Designing a minibinder for an actinomycete DUF6292 protein

A tyrosine sits among the strands of this binding site, with acidic side chains and a proline-rich loop around it. The target is a DUF6292 domain-containing protein from Actinomycetes, possibly just one domain of it, and the binder is a 64-residue miniprotein that meets it with two helices.

Target sequence: MVRMDELTVGLAGYVQAVAEQVGVPPEGTEFEVSDTATAYLGLAEGAGRDLMLLWNEVHGWSIAVETDPTEPPVVLAQLGVSLVPPPRAVARFVEDVLAGRRGSDRPAVDDGRDALTARLRPYVRDRD

Starting binder: SEEVERYLRRRIEFYERRIEELEEEAEEEGVGEEDMERIRELMYIYRLILKVLEKQLEEERRRQ

Computed backbone of the complex, before any changes:
């Protein structure tokens, strides 16, 4: 039996908590922990745009749009401040960007994986 | 919903091709560290998008 590492379990719980706040079902989310930790939520938002909520352990949350998959996504805004803000703060960030309010261009501060694991610990759920 | 299934397959094919192109770009001569970092970040994102699209395609097929 392979034990899941605490970072992976914490990130899974956090991504799910954010997804619940922004109204994204589980099949619209994914995350991965490898040499970097990354997450993606596909926002079901309009007008022929593929709006996405992106997270990684270096920059934190950002919102991007992809209108043509042969071109890189265009980042619309970054949340900044913290790598692991409360899920409600992420939902508010999404609402602000959709309302046309420009977010920060400054990424979150990365304090390393031990700090990240500690920040995600409240989201660790007992799977048993 | 044959139309939704075809749409999802087309999106999957686009991202699969894009990942292959990024892998080729990463192997080219003269690629700098900034370019490698950008390529790596895009490949992480595109792989997650593919996983989501594959889940959505599977769910669509179950409805039929």
């Amino acid at each position: 039996m392979v034990r899941m590492d605490e970072l992976t379990v914490g990130l899974a719980g956090y991504v799910q908590a954010v997804a619940e706040q922004v109204g994204v079902p589980p099949e619209g989310t994914e995350f991965e922990v490898s040499d970097t930790a990354t997450a993606y939520l596909g926002l079901a938002e309009g007008a022929g745009r593929d709006l996405m909520l992106l997270w990684n352990e270096v920059h934190g949350w950002s919102i991007a749009v992809e209108t043509d998959p042969t071109e890189p996504p265009v980042v619309l805004a970054q949340l900044g401040v913290s790598l692991v803000p409360p899920p409600r703060a992420v939902a508010r960030f999404v609402e602000d960007v959709l309302a046309g309010r420009r977010g920060s261009d400054r990424p979150a501060v990365d304090d390393g994986r031990d700090a990240l694991t500690a920040r995600l610990r409240p989201y660790v759920r007992d799977r048993d | 919903s044959e139309e939704v299934e075809r749409y999802l397959r087309r999106r999957i094919e686009f991202y699969e091709r894009r990942i292959e192109e990024l892998e080729e770009e990463a192997e080219e001569e003269g690629v700098g560290e900034e370019d490698m970092e950008r390529i790596r970040e895009l490949m992480y994102i595109y792989r997650l998008i593919l996983k989501v699209l594959e889940k959505q395609l599977e769910e669509e097929r179950r409805r039929q």

Every structure and binding effect described here is computed, and none has been measured in a laboratory. Each round mutates the current lead, which at first is the starting binder.

1. In the binder, Lys55 forms a salt bridge with the target's Glu30 and hydrogen bonds to its backbone at Pro26 and Thr29, while Leu42 and Gln56 only graze the site. Does L42M/K55H/Q56K make predicted binding stronger or weaker? Much weaker, and no reliable bound arrangement emerges. Histidine, shorter and mostly uncharged, probably cannot replace the lysine's bonds, though the other mutations may contribute.

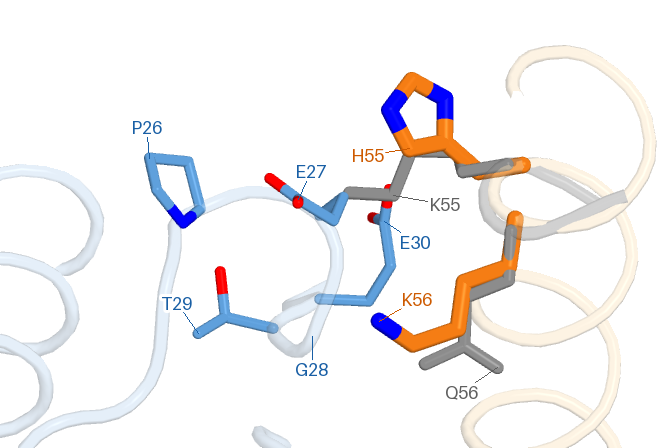
K55H and Q56K are overlaid on the earlier pose near target Glu27 and Glu30, with old side chains gray, new ones orange and target residues blue. Throughout, dashed lines are the polar contacts of just the one model drawn; the text follows the consensus of the predictions, so the two can differ.

2. The binder's Leu48 lies across the target's Glu30, Phe31, Thr38, Ala39 and Tyr40, and its Val52 covers target Gly28 through Glu30 and Tyr40. What is the verdict on L48F/V52N? Strongly detrimental, by prediction. The binder has no convincing placement, perhaps because phenylalanine crowds the strands while asparagine puts a polar group into a packed spot.

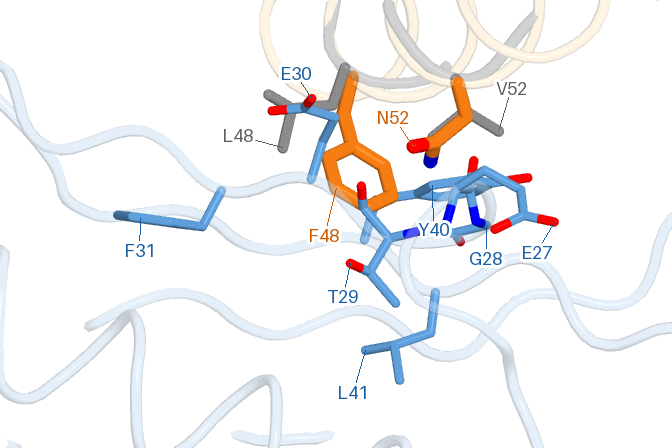
L48F and V52N are overlaid on the earlier pose near target Glu30, Phe31 and Tyr40.

3. Y15I/E41Y/L48H replaces the same leucine, along with Tyr15, which hydrogen bonds to the target's Glu66, and Glu41, which brushes its His59. Does this hurt binding? Yes, predicted binding suffers badly, and the docking becomes uncertain. Losing the tyrosine's hydroxyl or burying a polar histidine could each be responsible.

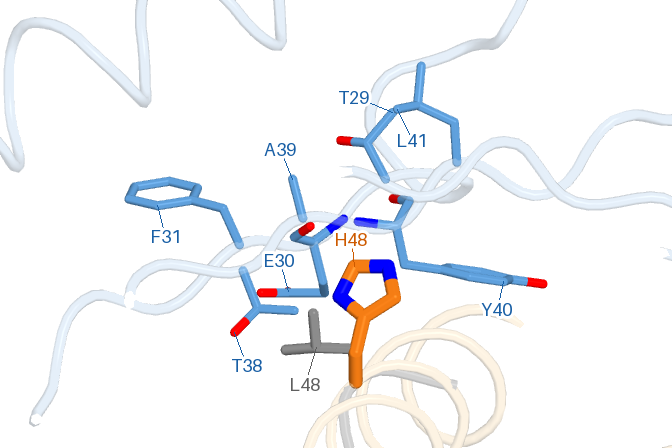
L48H is overlaid on the earlier pose near target Phe31, Thr38 and Tyr40.

4. Binder Phe14 rests on the target's Pro69, and binder Tyr44 hydrogen bonds to target Asp35 and leans on Thr36. What is the consequence of F14H/Y44R? Enhanced predicted binding, and this becomes the current lead. His14 stays on Pro69, while Arg44 keeps Thr36 and forms a salt bridge with Asp35. Elsewhere the binder's Tyr7 bonds to target Asp50, and its Arg47 and Leu48 reach target Glu32. A positive charge plausibly suits this acidic patch, although neither mutation is tested alone.

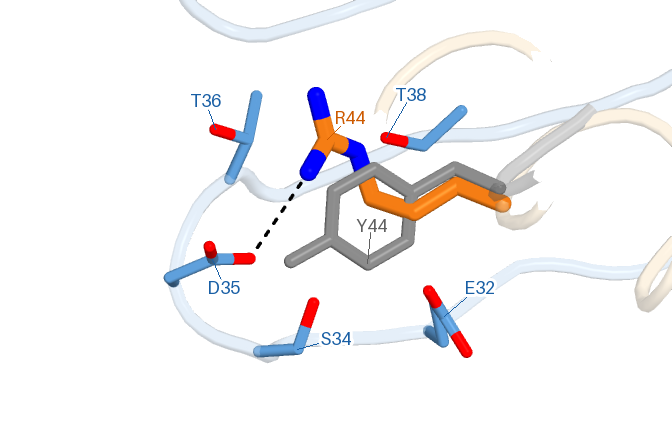
Y44R is shown with target Glu32, Asp35 and Thr36.

5. Y15F/K55Y alters the tyrosine bonded to the target's Glu66 and the lysine paired with its Glu30. Which way does affinity shift? Sharply downward, in the prediction, with no dependable complex. Both side chains lose the group that engages a carboxylate, which likely loosens each helix's hold.

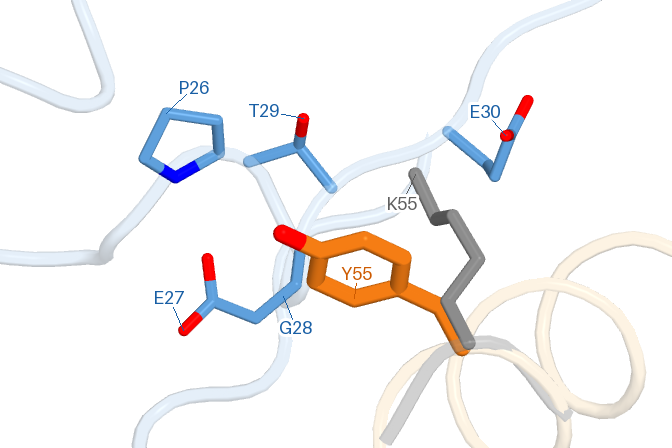
K55Y is overlaid on the earlier pose near target Glu27, Thr29 and Glu30.

6. Binder Leu42 sits against the target's Pro73, and binder Ile49 against its Tyr40. Is L42R/I49L expected to keep, gain or lose binding? It is likely to lose a great deal. Leu49 still meets Tyr40, but Arg42 shifts to target Pro72, and the binder's Tyr7 and Arg18 release target Asp50 and Pro69. Those distant losses suggest that the helices seat differently.

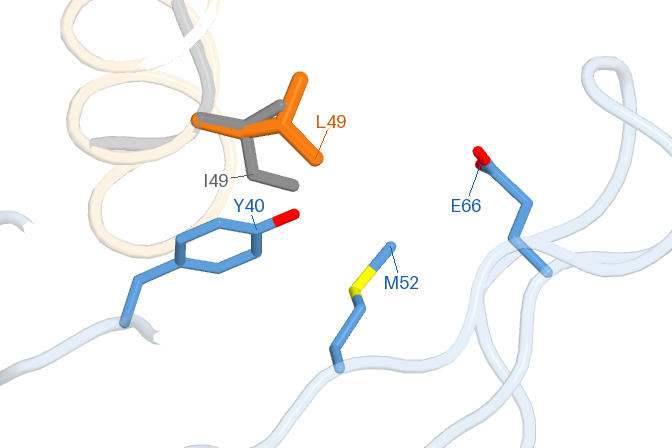
I49L is shown with target Tyr40, Met52 and Glu66.

7. E29G/I49A changes a loop glutamate with no lasting target contact and trims the isoleucine on the target's Tyr40. Is modelled binding stronger or weaker? Neither; it is about equal, so the current lead stays. Ala49 still touches Tyr40, though binder Arg44 loses its salt bridge and binder Arg18 its packing on target Pro69. Bulk at position 49 appears dispensable.

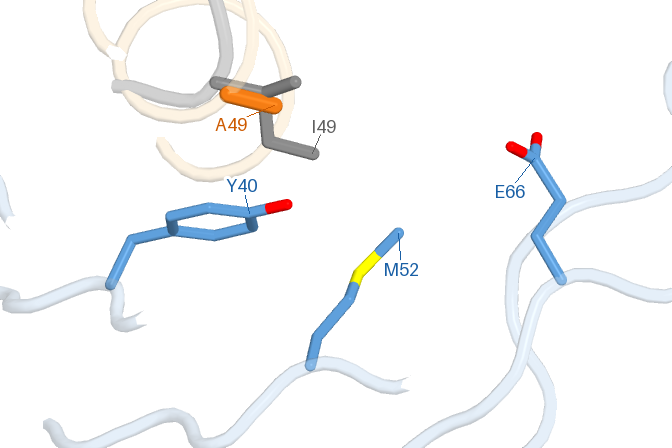
I49A is shown with target Tyr40, Met52 and Glu66.

8. The binder's Tyr7 bonds to target Asp50, its His14 rests on target Pro69, and its Val52 spans target Gly28 through Glu30 and Tyr40. What is the verdict on Y7E/H14F/V52A? Neutral, as computed, and it is not carried forward. Glu7 makes no lasting contact, Phe14 keeps Pro69, Ala52 touches only Tyr40, and binder Arg47 loses its salt bridge. The lost contacts may be minor, or the effects may cancel.

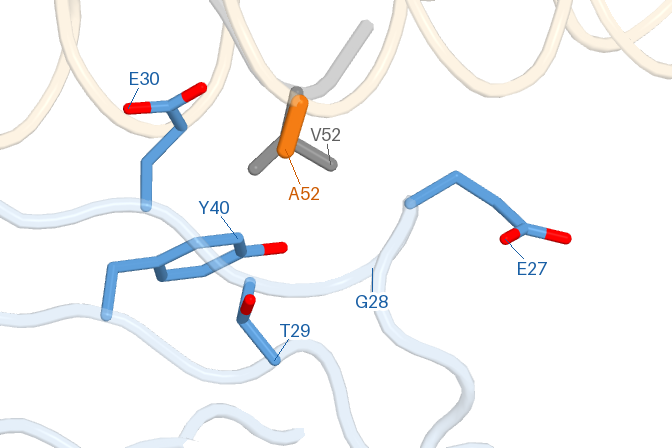
V52A is shown with target Gly28, Glu30 and Tyr40.

9. R17V/V52H replaces that valine and an arginine that skims the target's Pro69. Does it hurt binding? Yes, severely, according to the prediction. Val17 is out of steady contact, while His52 meets target Gly28 and Tyr40 and bonds to the Glu27 backbone. Binder Tyr46 gains a backbone bond to target Glu71, but the binder's Leu48 and Lys55 lose packing on target Glu32 and Glu30. The larger ring may wedge its neighbours away.

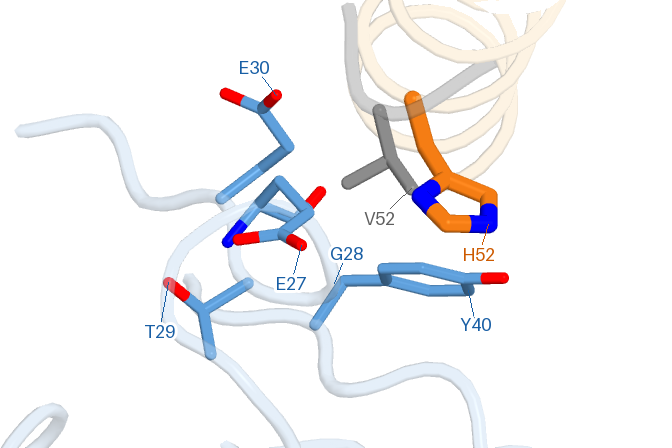
V52H is shown with target Glu27, Gly28 and Tyr40.

10. Binder Arg40 has no regular partner, whereas binder Leu48 nestles against the target's strands. What follows from R40D/L48S? Greatly reduced predicted binding, without a trustworthy pose. Serine is probably too small and polar to cover the surface that leucine buries.

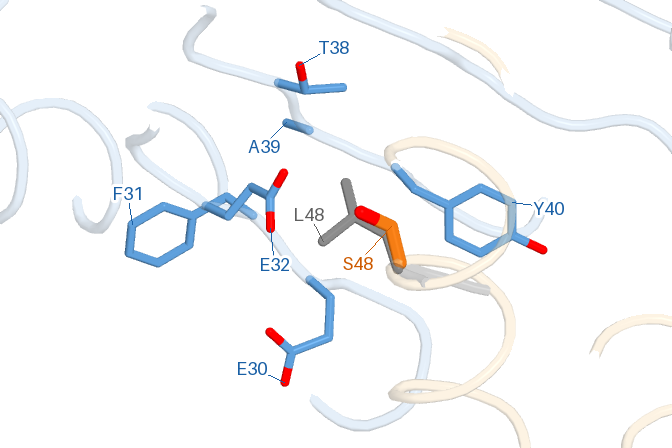
L48S is overlaid on the earlier pose near target Phe31, Ala39 and Tyr40.

11. E41D/R44D/L48F changes Leu48 again, plus Glu41, which now grazes the target's Asn56, and Arg44, paired with its Asp35. Where does predicted affinity go? Steeply down, and the binder finds no clear seat. Asp44 would face a like charge, and Phe48 may again be too bulky.

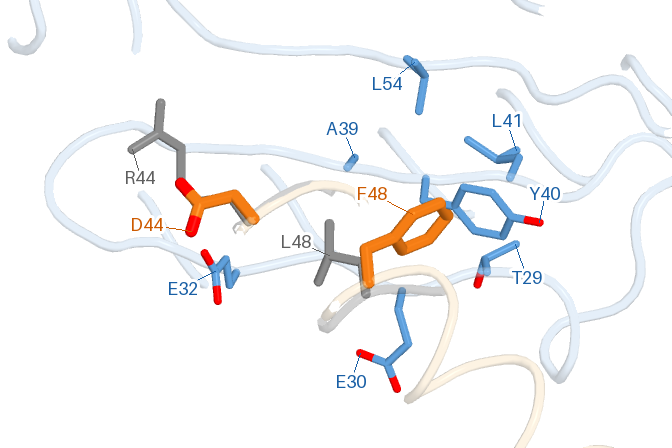
L48F and R44D are overlaid on the earlier pose near target Glu30, Glu32 and Tyr40.

12. Binder His14 lies on the target's Pro69, and binder Arg38 just reaches its Pro72 and Pro73. Should H14F/R38E keep, gain or lose binding? It is expected to keep it, leaving the current lead in place. Phe14 holds Pro69, Glu38 has no steady partner, and binder Arg47 lets go of target Glu32. Either ring seems adequate at position 14, hinting that Arg44 matters more to the gain in round 4.

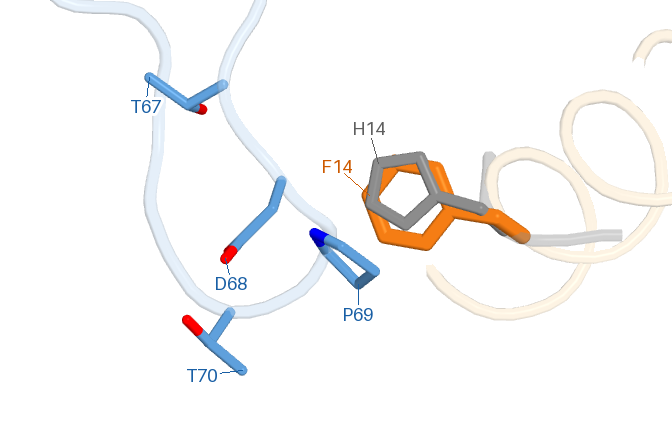
H14F is shown with the target loop from Thr67 to Thr70.

13. L48H/V52T swaps two nonpolar side chains that touch the target's Glu30 and Tyr40. Is computed binding stronger or weaker? Far weaker, with no well-defined complex. Burying polar groups costs them their water, and this surface probably offers little in return.

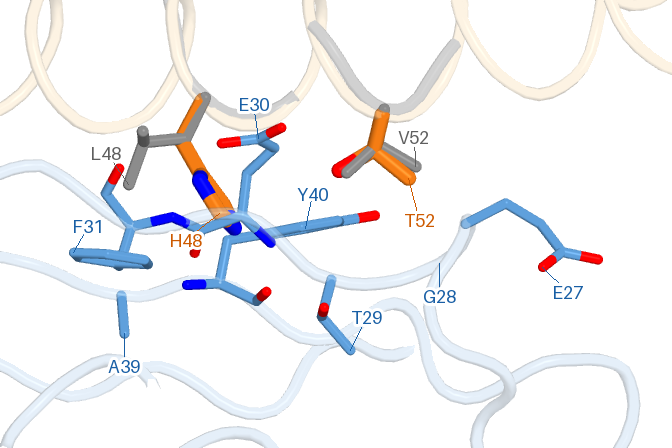
L48H and V52T are overlaid on the earlier pose near target Glu30, Phe31 and Tyr40.

14. Binder Arg11 pairs with the target's Glu66, and binder Arg18 lies on its Pro69 and bonds to that backbone. What is the verdict on R11I/R18E? Detrimental, as modelled. Ile11 has no stable contact, Glu18 touches target Pro69 and Thr70 without the hydrogen bond, and binder Tyr7 loses target Asp50. This acidic region likely prefers positive hydrogen bond donors.

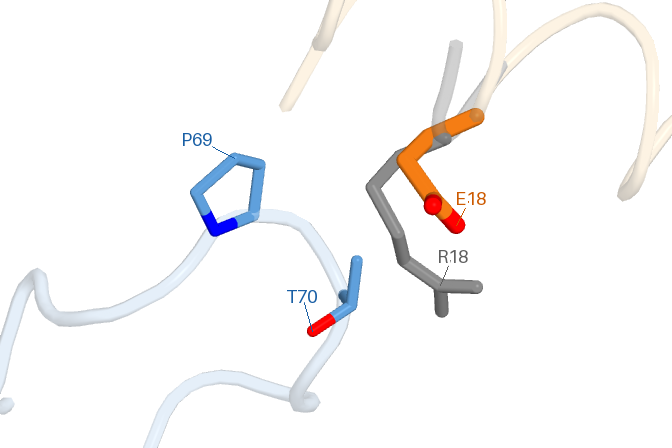
R18E is shown with target Pro69 and Thr70.

15. The binder's Ile45 meets target Leu54, while its Leu48 and Ile49 both touch target Tyr40. Does I45F/L48Y/I49V hurt binding? Yes, predicted binding suffers heavily, and no credible pose remains. Since alanine is tolerated at position 49, crowding by the new aromatic rings is the likelier cause.

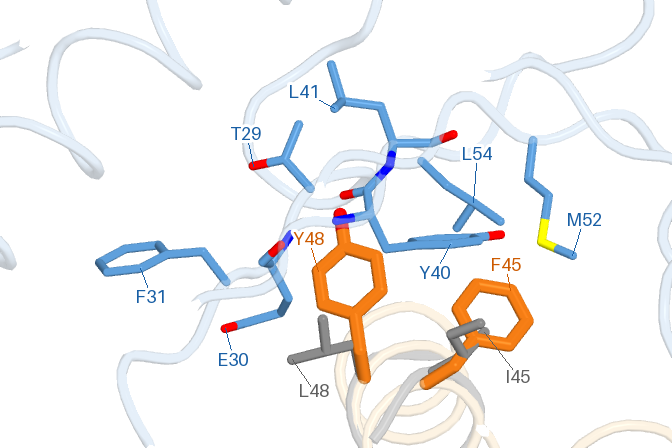
L48Y and I45F are overlaid on the earlier pose near target Tyr40, Met52 and Leu54.

16. Binder Arg38 skirts the target's Pro72 and Pro73, and binder Lys51 lies against its Glu30. What does R38L/K51A do? Predicted binding is essentially unaltered, and the current lead stands. Leu38 has no lasting contact, and Ala51 still touches Glu30. The binder's Tyr46 and Ile49 pick up target Glu71 and Glu66, while its Tyr7 loses target Asp50. The charge at position 51 seems unnecessary.

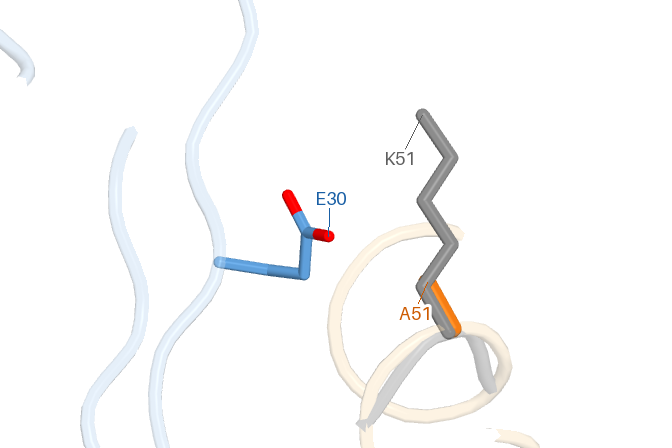
K51A is shown with target Glu30.

17. E21H/V52A changes a glutamate with no steady partner and the valine covering the target's Gly28 through Glu30 and Tyr40. Which way does affinity move? Upward, by prediction, making this the current lead. Ala52 keeps Gly28 and Tyr40, and His21 has no regular contact. The binder's Arg44 gains a bond to target Thr36 and its Gln56 reaches Gly28, though its Tyr7 and Arg47 lose their polar links. Alanine may let the helix settle closer, but it also appears in the neutral round 8, so removing a negative charge may matter too.

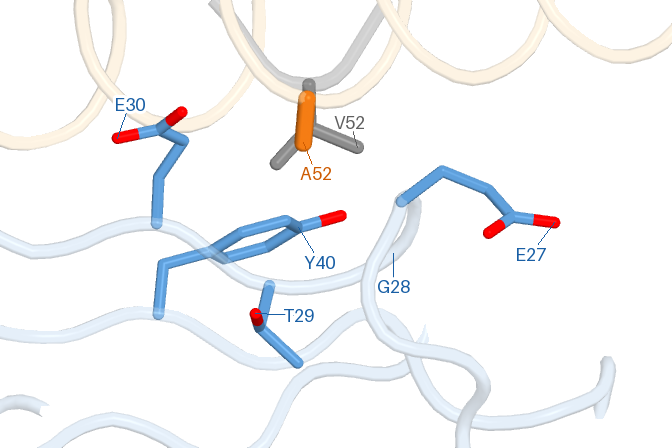
V52A is shown with target Gly28, Thr29 and Tyr40.

18. The binder's Arg11 now pairs with target Asp50, its Arg44 engages target Glu32, Asp35 and Thr36, and its Arg63 brushes target Glu27. Is R11Y/R44W/R63N expected to keep, gain or lose binding? A large loss is likely, and the bound position is unresolved. Removing these positive charges probably weakens attraction to the acidic site, and tryptophan may fit poorly.

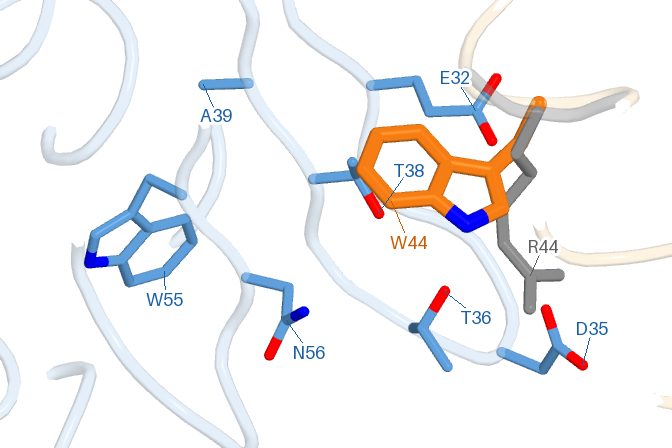
R44W is overlaid on the earlier pose near target Glu32, Asp35 and Thr36.

19. R11K/R18K/Y46D replaces Arg11, paired with the target's Asp50, Arg18, bonded to its backbone at Pro69 and Glu71, and Tyr46, resting on its Pro73. Is predicted binding stronger or weaker? Stronger, and this becomes the current lead. Lys11 bridges target Asp50 and Glu66, and Lys18 bonds to target Thr67 and the backbone of Asp68 and Glu71. The binder's Tyr7 regains Asp50, and its His14 bonds to the Thr67 backbone. Asp46 has no steady contact, and binder Ile45 leaves target Leu54. The richer polar network plausibly outweighs the lost packing, though no single mutation can take the credit.

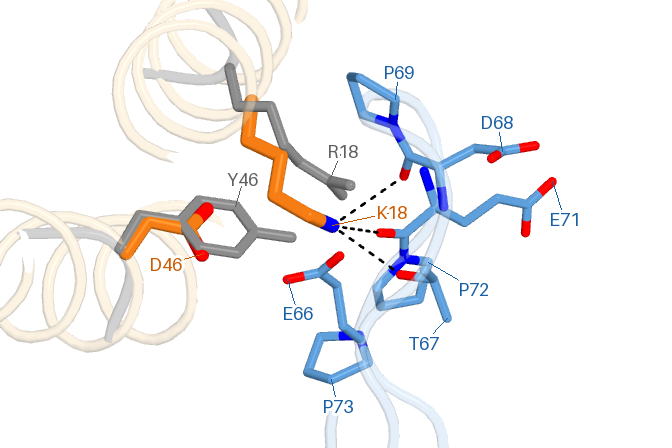
R18K and Y46D are shown with target Thr67, Asp68, Pro69, Glu71 and Pro73.

The best design comes from round 19. It carries R11K/F14H/R18K/E21H/Y44R/Y46D/V52A, has a confidently modelled interface, and is predicted to bind far better than the start.

Final binder: SEEVERYLRRKIEHYERKIEHLEEEAEEEGVGEEDMERIRELMRIDRLILKALEKQLEEERRRQ

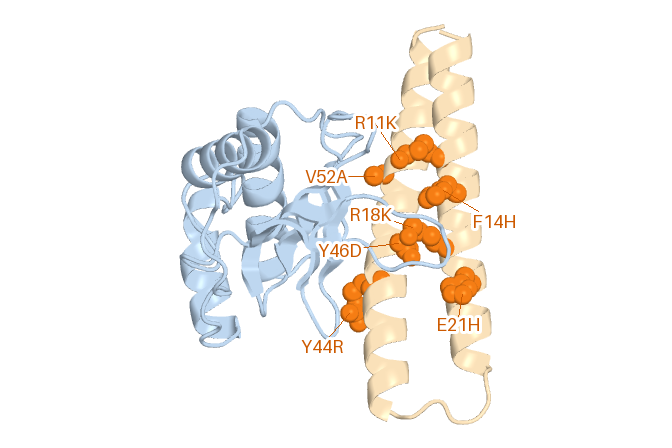
The final complex is shown with the target pale blue, the binder pale orange and the side chains that differ from the start as orange spheres.

The predictions favor a compact nonpolar centre bordered by positive charges. On the binder's second helix, that means leucine at 48 against the target's strands, alanine or valine at 52 beside its Tyr40, arginine at 44 for its Glu32 and Asp35, and lysine at 55 for its Glu30 and nearby backbone. On the first helix, they favor lysines at 11 and 18 facing the target's Asp50 and its loop from Glu66 to Glu71, tyrosine at 15 bonded to Glu66, and a ring at 14 over Pro69. Binder positions 38 and 51 look forgiving, and 49 tolerates alanine.

The predictions argue against aromatic or polar replacements at 48, polar or bulky ones at 52, and giving up the hydroxyl at 15 or the positive charges at 11, 18, 44 and 55. Because every round combines mutations, these preferences are inferences, and the one for leucine at 48 recurs most often.